# Reading a nanobody's interface with a halobacterial aldolase

The target was an aldolase from Halobacteria, or possibly one domain of it, and the binder was a nanobody. Every structure and binding effect described here came from computation, not measurement.

Target sequence: MSRENKVRERLESGGNVLGARAETMSPVLVEVYGRLGYDFVWLDFEHAGASPYDSTALDPLVRAAESTDIELLVRVPHGEPPLVHKVLDAGVSTLLVPRVESADQVERAVRAARFEFDGEPGDRGWGGGRPTAWGADAENFTERQDEQVLVGAMIESAAAVADVEEILSVPHLGFAFIGANDLSVSLGHPQETDHPEVVDAIERIESACLDANVPFGAPKHDTDAAAAALEDGYSVLRVGDEVGSVREVLGDRLEALR

Starting nanobody: QVQLQESGGGLVQAGGSLRLSCTVSGRGVIKRLMGWFRQAAGKGREFVAAMRGSGGKTYHTDSVKGRFTISKDSAKNTMYLQMNSLKPEDTAVYYCAHYARAKDIEDPSSVANWGQGTQVTVSS

This is the structural model for those sequences.
């Protein structure tokens, strides 16, 4: 039986999800995050070394996630159909598309992820694989997959901000994620995420998401900032990362003993 | 899951006032697009008012515009409907609503979560 996408369920019921990045893409770390009770593990195939086209690299991560009932949130390098199909057929259910510039780009990715789109045929093909339990569980497969798959879009460019209401109106878009660093570069203020133009753009994204009831998120590594974001209506928070946490905790221990 | 609980209904004379409250569970849910619907006996649920979380923009159906005011208190996780100059035609069960994403605000099928409702009865 295919498992439920609990991140999608929680977002659709108005809840919040918290996750952490696993830079080394270790199945052991996926299990650890799952046992800690995180809602998702962030796997970054846009800036990290593993290829999302390699199902043999994804398989142990999906198995680790299934073993602890944690969701993999996979940031793909793009939302083109061959990649979207490959990742979903490997058993990933939650995708994040970076560098979105228009509603048409988002729609193309969402169509690629779905068998039915807004009353019309989608662009996902029947590939079998893990979601069918390797052929053992195909009953209502297309309907079950369309109920489980969650596609998010990163809003991190001036073009995306300009088109944000249209982006958020794309049928079946599951959530938005604010990329403040890339947004600051796109607005001409690199690394100045507290510049007034960047702050205004972020507030526009926040307002549009709240008004459309589209779940939205951002990285929030400071606990007080994360708590404040939840009170302000953020629903998807990446609250930490693997490498930085190891460096901080084990580095502090070493320094304290020398 | 989002949970909504209405209160403040009751019996009131025509021309009178009532204030409905909707307590909202979930961090930040009060900041989202939310609204009020009503259902008179034997009829479907009808849109009354909605309020966006950002900027405080509000929408009211024509028959209540100028008489009803929707508002929120984010600190109390509570949405309000102030109903003034009540008419017998306003008699209905009033429901707090949390919308599904990117939907028509006047269509009941656009609502993801409903409260249990509170009865408002306006006598002549």

The site combined helices and neighbouring loops, chiefly target residues S207 to F216 and A227 to S235, with smaller patches around G14 and L168 to L173. Numbering runs sequentially along each chain, not by an antibody scheme. Each mutant was built from and compared with the incumbent, the best design so far. Changes always refer to binder positions.

## 1. Positions 27 and 28

With R to L at position 27 and G to H at position 28, both in CDR1, the complex was predicted to form far less readily. R27 had rested against target L230 and formed a salt bridge with E231, while G28 only grazed that region. Leucine cannot supply that charge, and histidine adds bulk, but the mutant had no reliable pose to test either explanation. The starting design remained the incumbent.

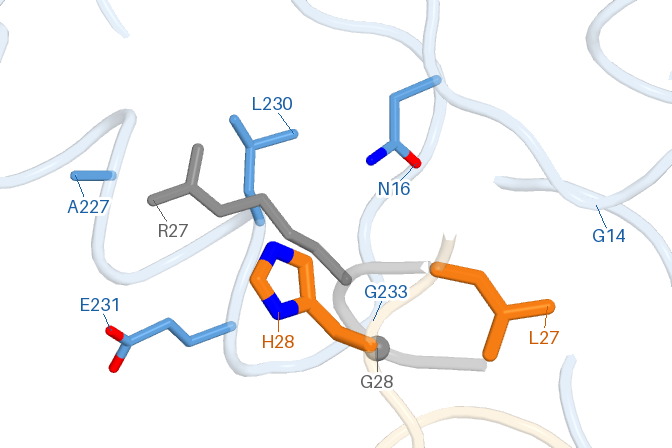
R27L and G28H near target L230, E231 and G233, with old side chains gray, new ones orange and target residues blue. In every panel, a dashed line is a polar contact in that particular model; the discussion ignores those that don't recur across predictions.

## 2. Position 98

For the mutant with H to Y at position 98, in CDR3, the modelled interface bound better. Histidine had only brushed target G14 and N213, whereas tyrosine packed against N213, perhaps because its larger ring reached further. Binder R27 also gained a hydrogen bond to the backbone of target A227. Y98 was carried forward.

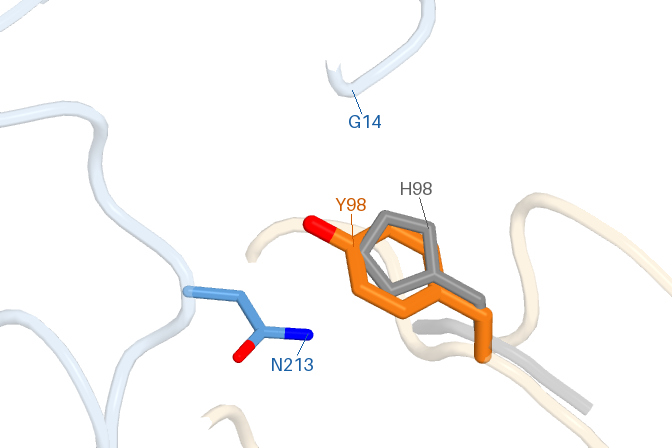
H98Y beside target G14 and N213.

## 3. Position 54

Given S to P at position 54, in CDR2, the expected binding was diminished. Serine had hydrogen-bonded to target S207 and D211, also engaging D211 through its backbone. Proline, which has neither a hydroxyl nor a backbone NH, kept no stable contact, a plausible cause of the decline. Binder G28 gained a backbone hydrogen bond with target L230, but R27 lost its bond to A227. Serine stayed.

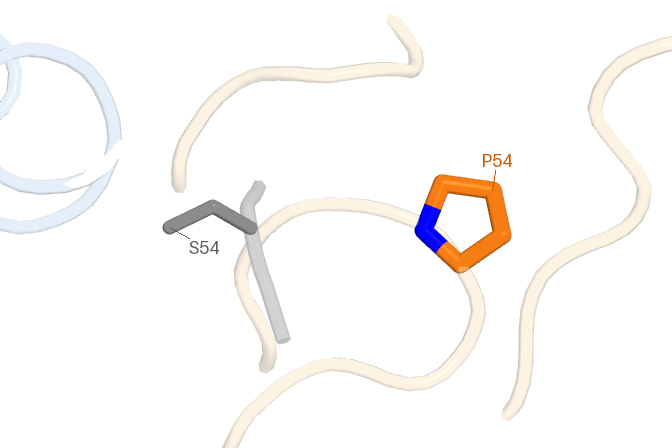
S54P, with the old binder laid onto the new pose and no target residue close enough to draw.

## 4. Positions 32 and 52

Per the model, R to Y at position 32 (CDR1) with R to G at position 52 (CDR2) probably boosted affinity. R32 had hydrogen-bonded to target S235 and the backbone of G233. Tyrosine kept the G233 bond and packed against L210, N213, F216 and G233, a partly hydrophobic patch suited to an aromatic ring. Binder K31 also settled against L210. Glycine, meanwhile, gave up R52's salt bridge with target D211. This comparison alone could not divide the credit, and both changes entered the incumbent.

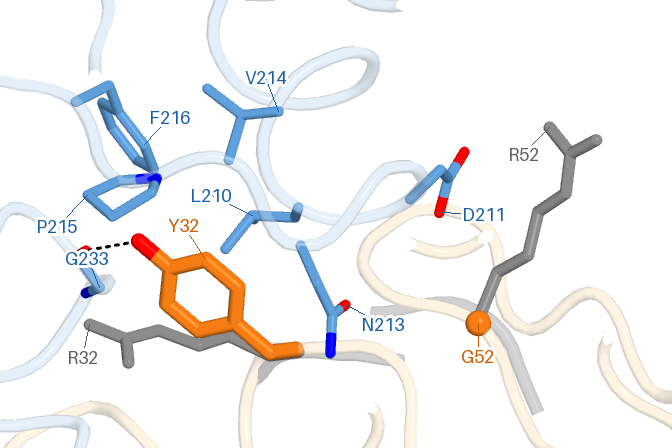
R32Y and R52G near target L210, D211, N213, F216 and G233.

## 5. Positions 27 and 54

With R to Y at position 27 and S to G at position 54, the complex was predicted to form about as readily. Y27 packed against target L230 and E231, replacing a salt bridge with surface contact. S54 had only skimmed the target in this incumbent, and glycine made a backbone hydrogen bond to D211. Binder Y98 also met target G14. Either both changes were tolerated or their effects cancelled; neither was kept.

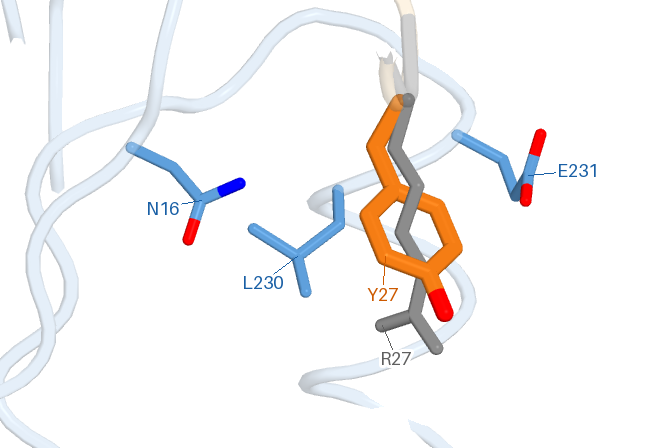
R27Y beside target N16, L230 and E231.

## 6. Positions 32 and 98

For the mutant with Y to R at position 32 and Y to H at position 98, the modelled interface bound far worse. Arginine hydrogen-bonded to target S235 and the backbone of G14, but the ring's packing around L210 and F216 vanished. So did a backbone hydrogen bond between framework residue V2 and target S13. Position 98 made only glancing contact as either residue, so its contacts explained little. Both tyrosines were retained.

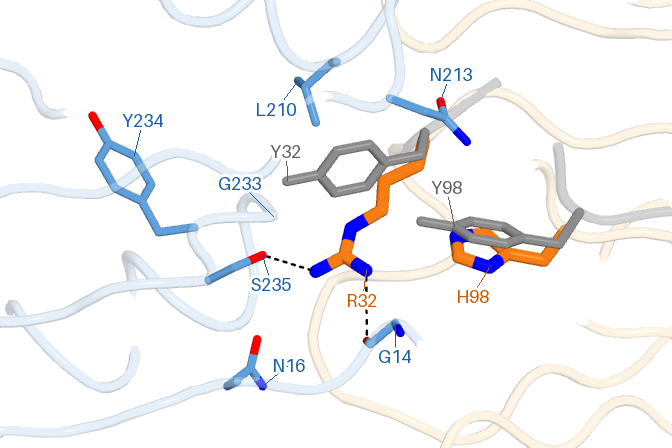
Y32R and Y98H near target G14, L210, N213, G233 and S235.

## 7. Position 32

Given Y to L at position 32, the expected binding was greatly diminished. Leucine merely grazed target L210, N213 and G233, losing both the F216 contact and the G233 hydrogen bond. Binder Y98 gained packing on target G14, but V2 lost its bond to S13, and K31 and L33 lost contacts with L210. Hydrophobicity alone apparently could not replace tyrosine's reach, flat ring and hydroxyl. The incumbent stood.

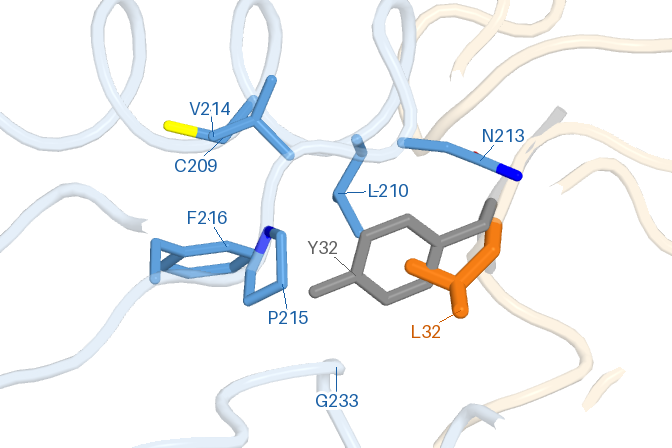
Y32L among target L210, N213, F216 and G233.

## 8. Positions 99 and 101

Per the model, Y to W at position 99 with R to D at position 101, both in CDR3, probably lowered affinity. W99 preserved the backbone hydrogen bond to target N213. R101 had packed against V214 and hydrogen-bonded to the backbones of L168, V170 and L173; aspartate made no lasting contact, although binder K103 found the backbone of target S169. A short acid cannot donate to carbonyls as arginine does, making position 101 the likelier, though unisolated, cause. Both changes were dropped.

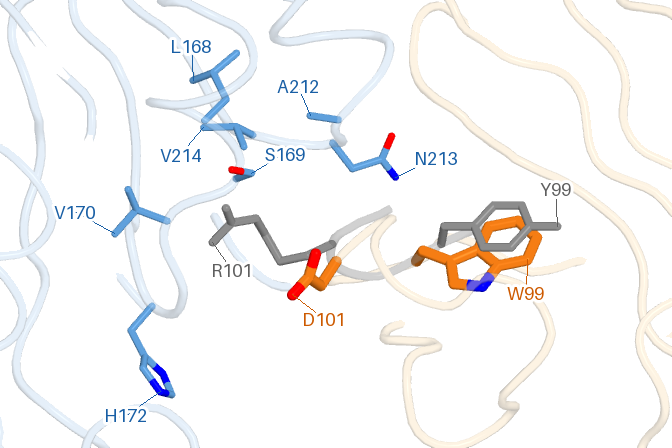
R101D and Y99W near target L168, V170, N213 and V214.

## 9. Position 32

With Y to R at position 32 alone, the complex was predicted to form less readily. Arginine hydrogen-bonded to target S235 and the backbones of G14 and G233, yet lacked tyrosine's packing. This isolated Y32's advantage and suggested that polar bonds could not substitute for covering the patch. The decline was milder than in mutant 6, consistent with a separate contribution from Y98. Y32 stayed.

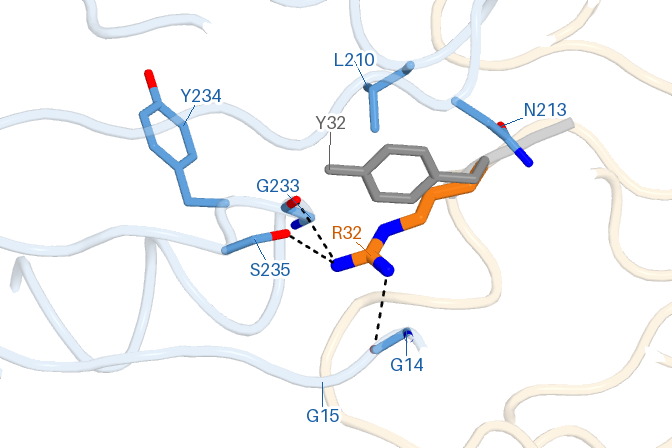
Y32R near target G14, L210, G233 and S235.

## 10. Positions 31 and 100

For the mutant with K to H at position 31 (CDR1) and A to L at position 100 (CDR3), the modelled interface bound worse. Histidine still packed against target L210 and D232, but exchanged lysine's D232 salt bridge for a hydrogen bond to the E231 backbone. A100 had brushed target A212 and N213, whereas leucine lay against E12.

Elsewhere, binder Y98 met G14, R101 made a backbone bond with N213, and K103 formed a salt bridge with D118. Losing the charge at 31 may have outweighed these additions, or leucine may have fitted poorly. Neither change was kept.

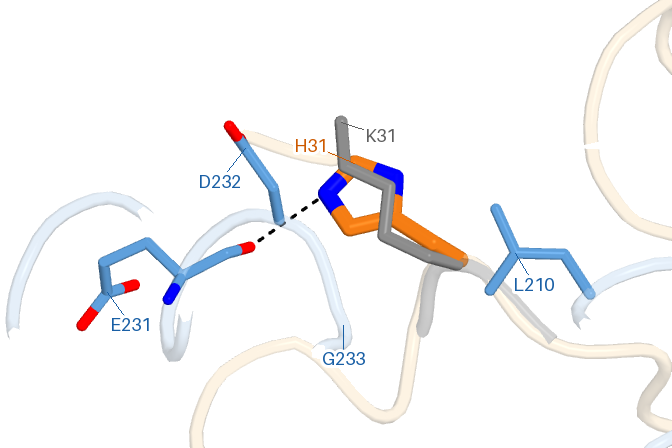
K31H beside target L210, E231 and D232.

## 11. Positions 29 and 33

Given V to I at position 29 and L to A at position 33, both in CDR1, the expected binding was greatly diminished. V29 had packed against target G14, and L33's backbone had hydrogen-bonded to L210 and N213. Alanine has the same backbone groups, so the side chains may have mattered by shaping the loop. With no trustworthy pose for the mutant, that remained conjecture. The incumbent was unchanged.

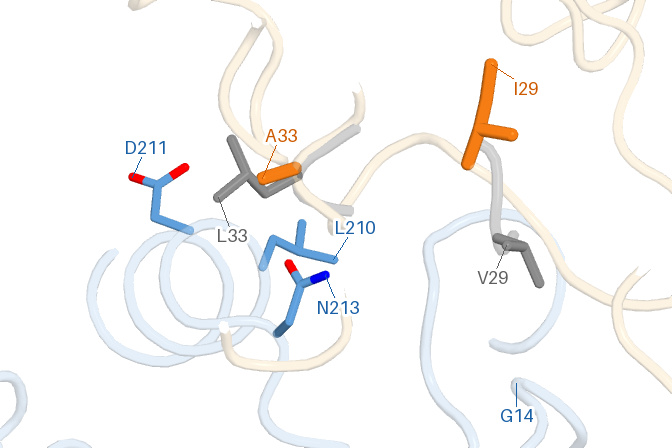
L33A and V29I laid onto the earlier design's pose, near target G14, L210, D211 and N213.

## 12. Positions 28 and 54

Per the model, G to K at position 28 with S to W at position 54 probably lowered affinity sharply. G28 had shared a backbone hydrogen bond with target L230, and S54 had lightly touched S207, L210 and D211. No dependable pose emerged. Either larger side chain might have crowded the interface, and both were discarded.

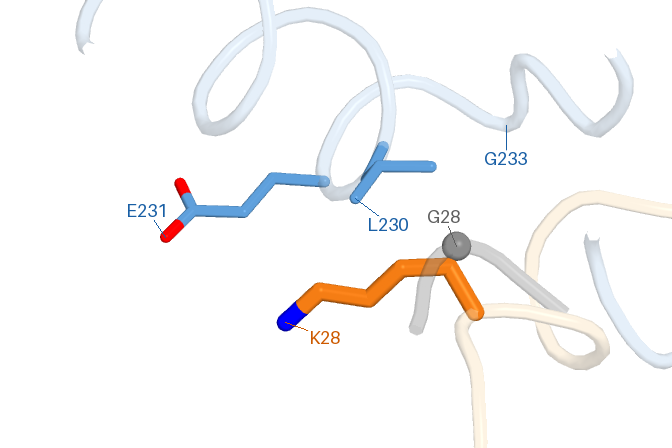
G28K near target L230, E231 and G233.

## 13. Position 99

With Y to V at position 99, the complex was predicted to form less readily. The backbone hydrogen bond to target N213 survived, and binder Y98 gained packing on G14, so the contacts did not explain the decline. Y99 was retained.

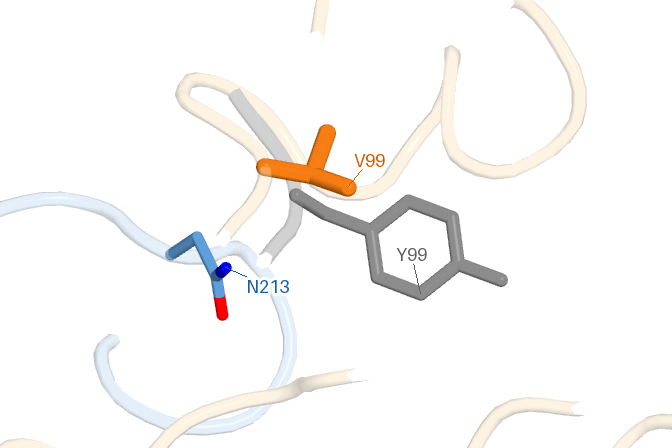
Y99V beside target N213.

## 14. Positions 56 and 112

For the mutant with G to K at position 56 (CDR2) and A to G at position 112 (CDR3), the modelled interface bound better. Neither position held a stable target contact before or after. Any benefit was presumably indirect, perhaps through loop conformation or overall charge, and could not be assigned to either change. Both were carried forward.

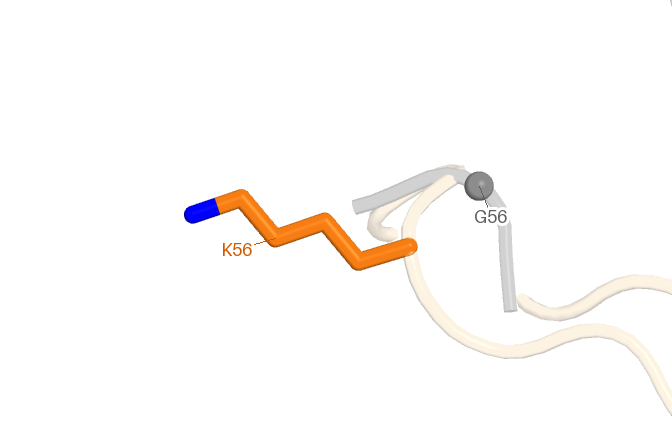
G56K, with no target residue close enough to draw.

## 15. Position 99

Given Y to K at position 99, the expected binding was diminished. Lysine only grazed target N213, losing the backbone hydrogen bond. Because valine had kept that bond and still fared worse, tyrosine may have served a broader role in supporting CDR3. The incumbent stood.

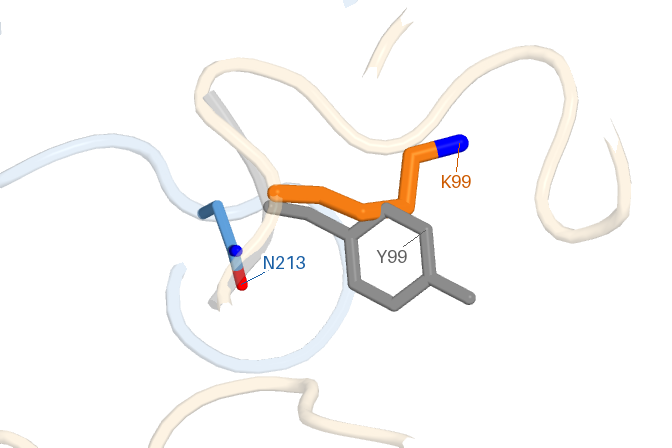
Y99K beside target N213.

## The resulting design

Mutant 14 was the best overall, with a confidently modelled interface and predicted binding far better than the start's. It carried Y32, G52, K56, Y98 and G112.

Final nanobody: QVQLQESGGGLVQAGGSLRLSCTVSGRGVIKYLMGWFRQAAGKGREFVAAMGGSGKKTYHTDSVKGRFTISKDSAKNTMYLQMNSLKPEDTAVYYCAYYARAKDIEDPSSVGNWGQGTQVTVSS

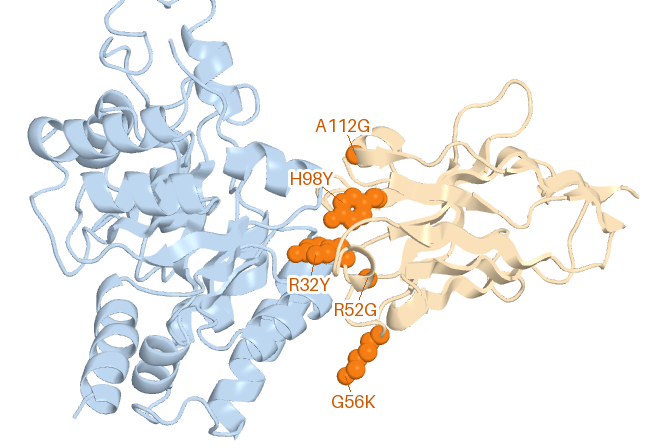
The whole final complex, with the target pale blue, the binder pale orange and side chains that differ from the start as orange spheres.

## What this target wants

The predictions most clearly favored tyrosine at binder position 32, covering target L210, N213 and F216 while hydrogen-bonding to G233. They also favored tyrosines at 98 and 99, near target N213, though direct contacts explained these less well.

The favored design placed positive side chains at 27 and 31 against target E231 and D232, although tyrosine at 27 appeared tolerable alongside G54. Binder R101 reached the backbone of target L168 and L173. Backbone hydrogen bonds did much of the rest: binder L33, Y99 and A102 engaged target L210 to N213, while the small G53 and S54 met D211.

The predictions argued against arginine or leucine at 32, proline at 54, and valine or lysine at 99. On weaker evidence from paired changes, they also discouraged bulk at 28 or 54, histidine at 31, aspartate at 101, and disturbing V29 and L33.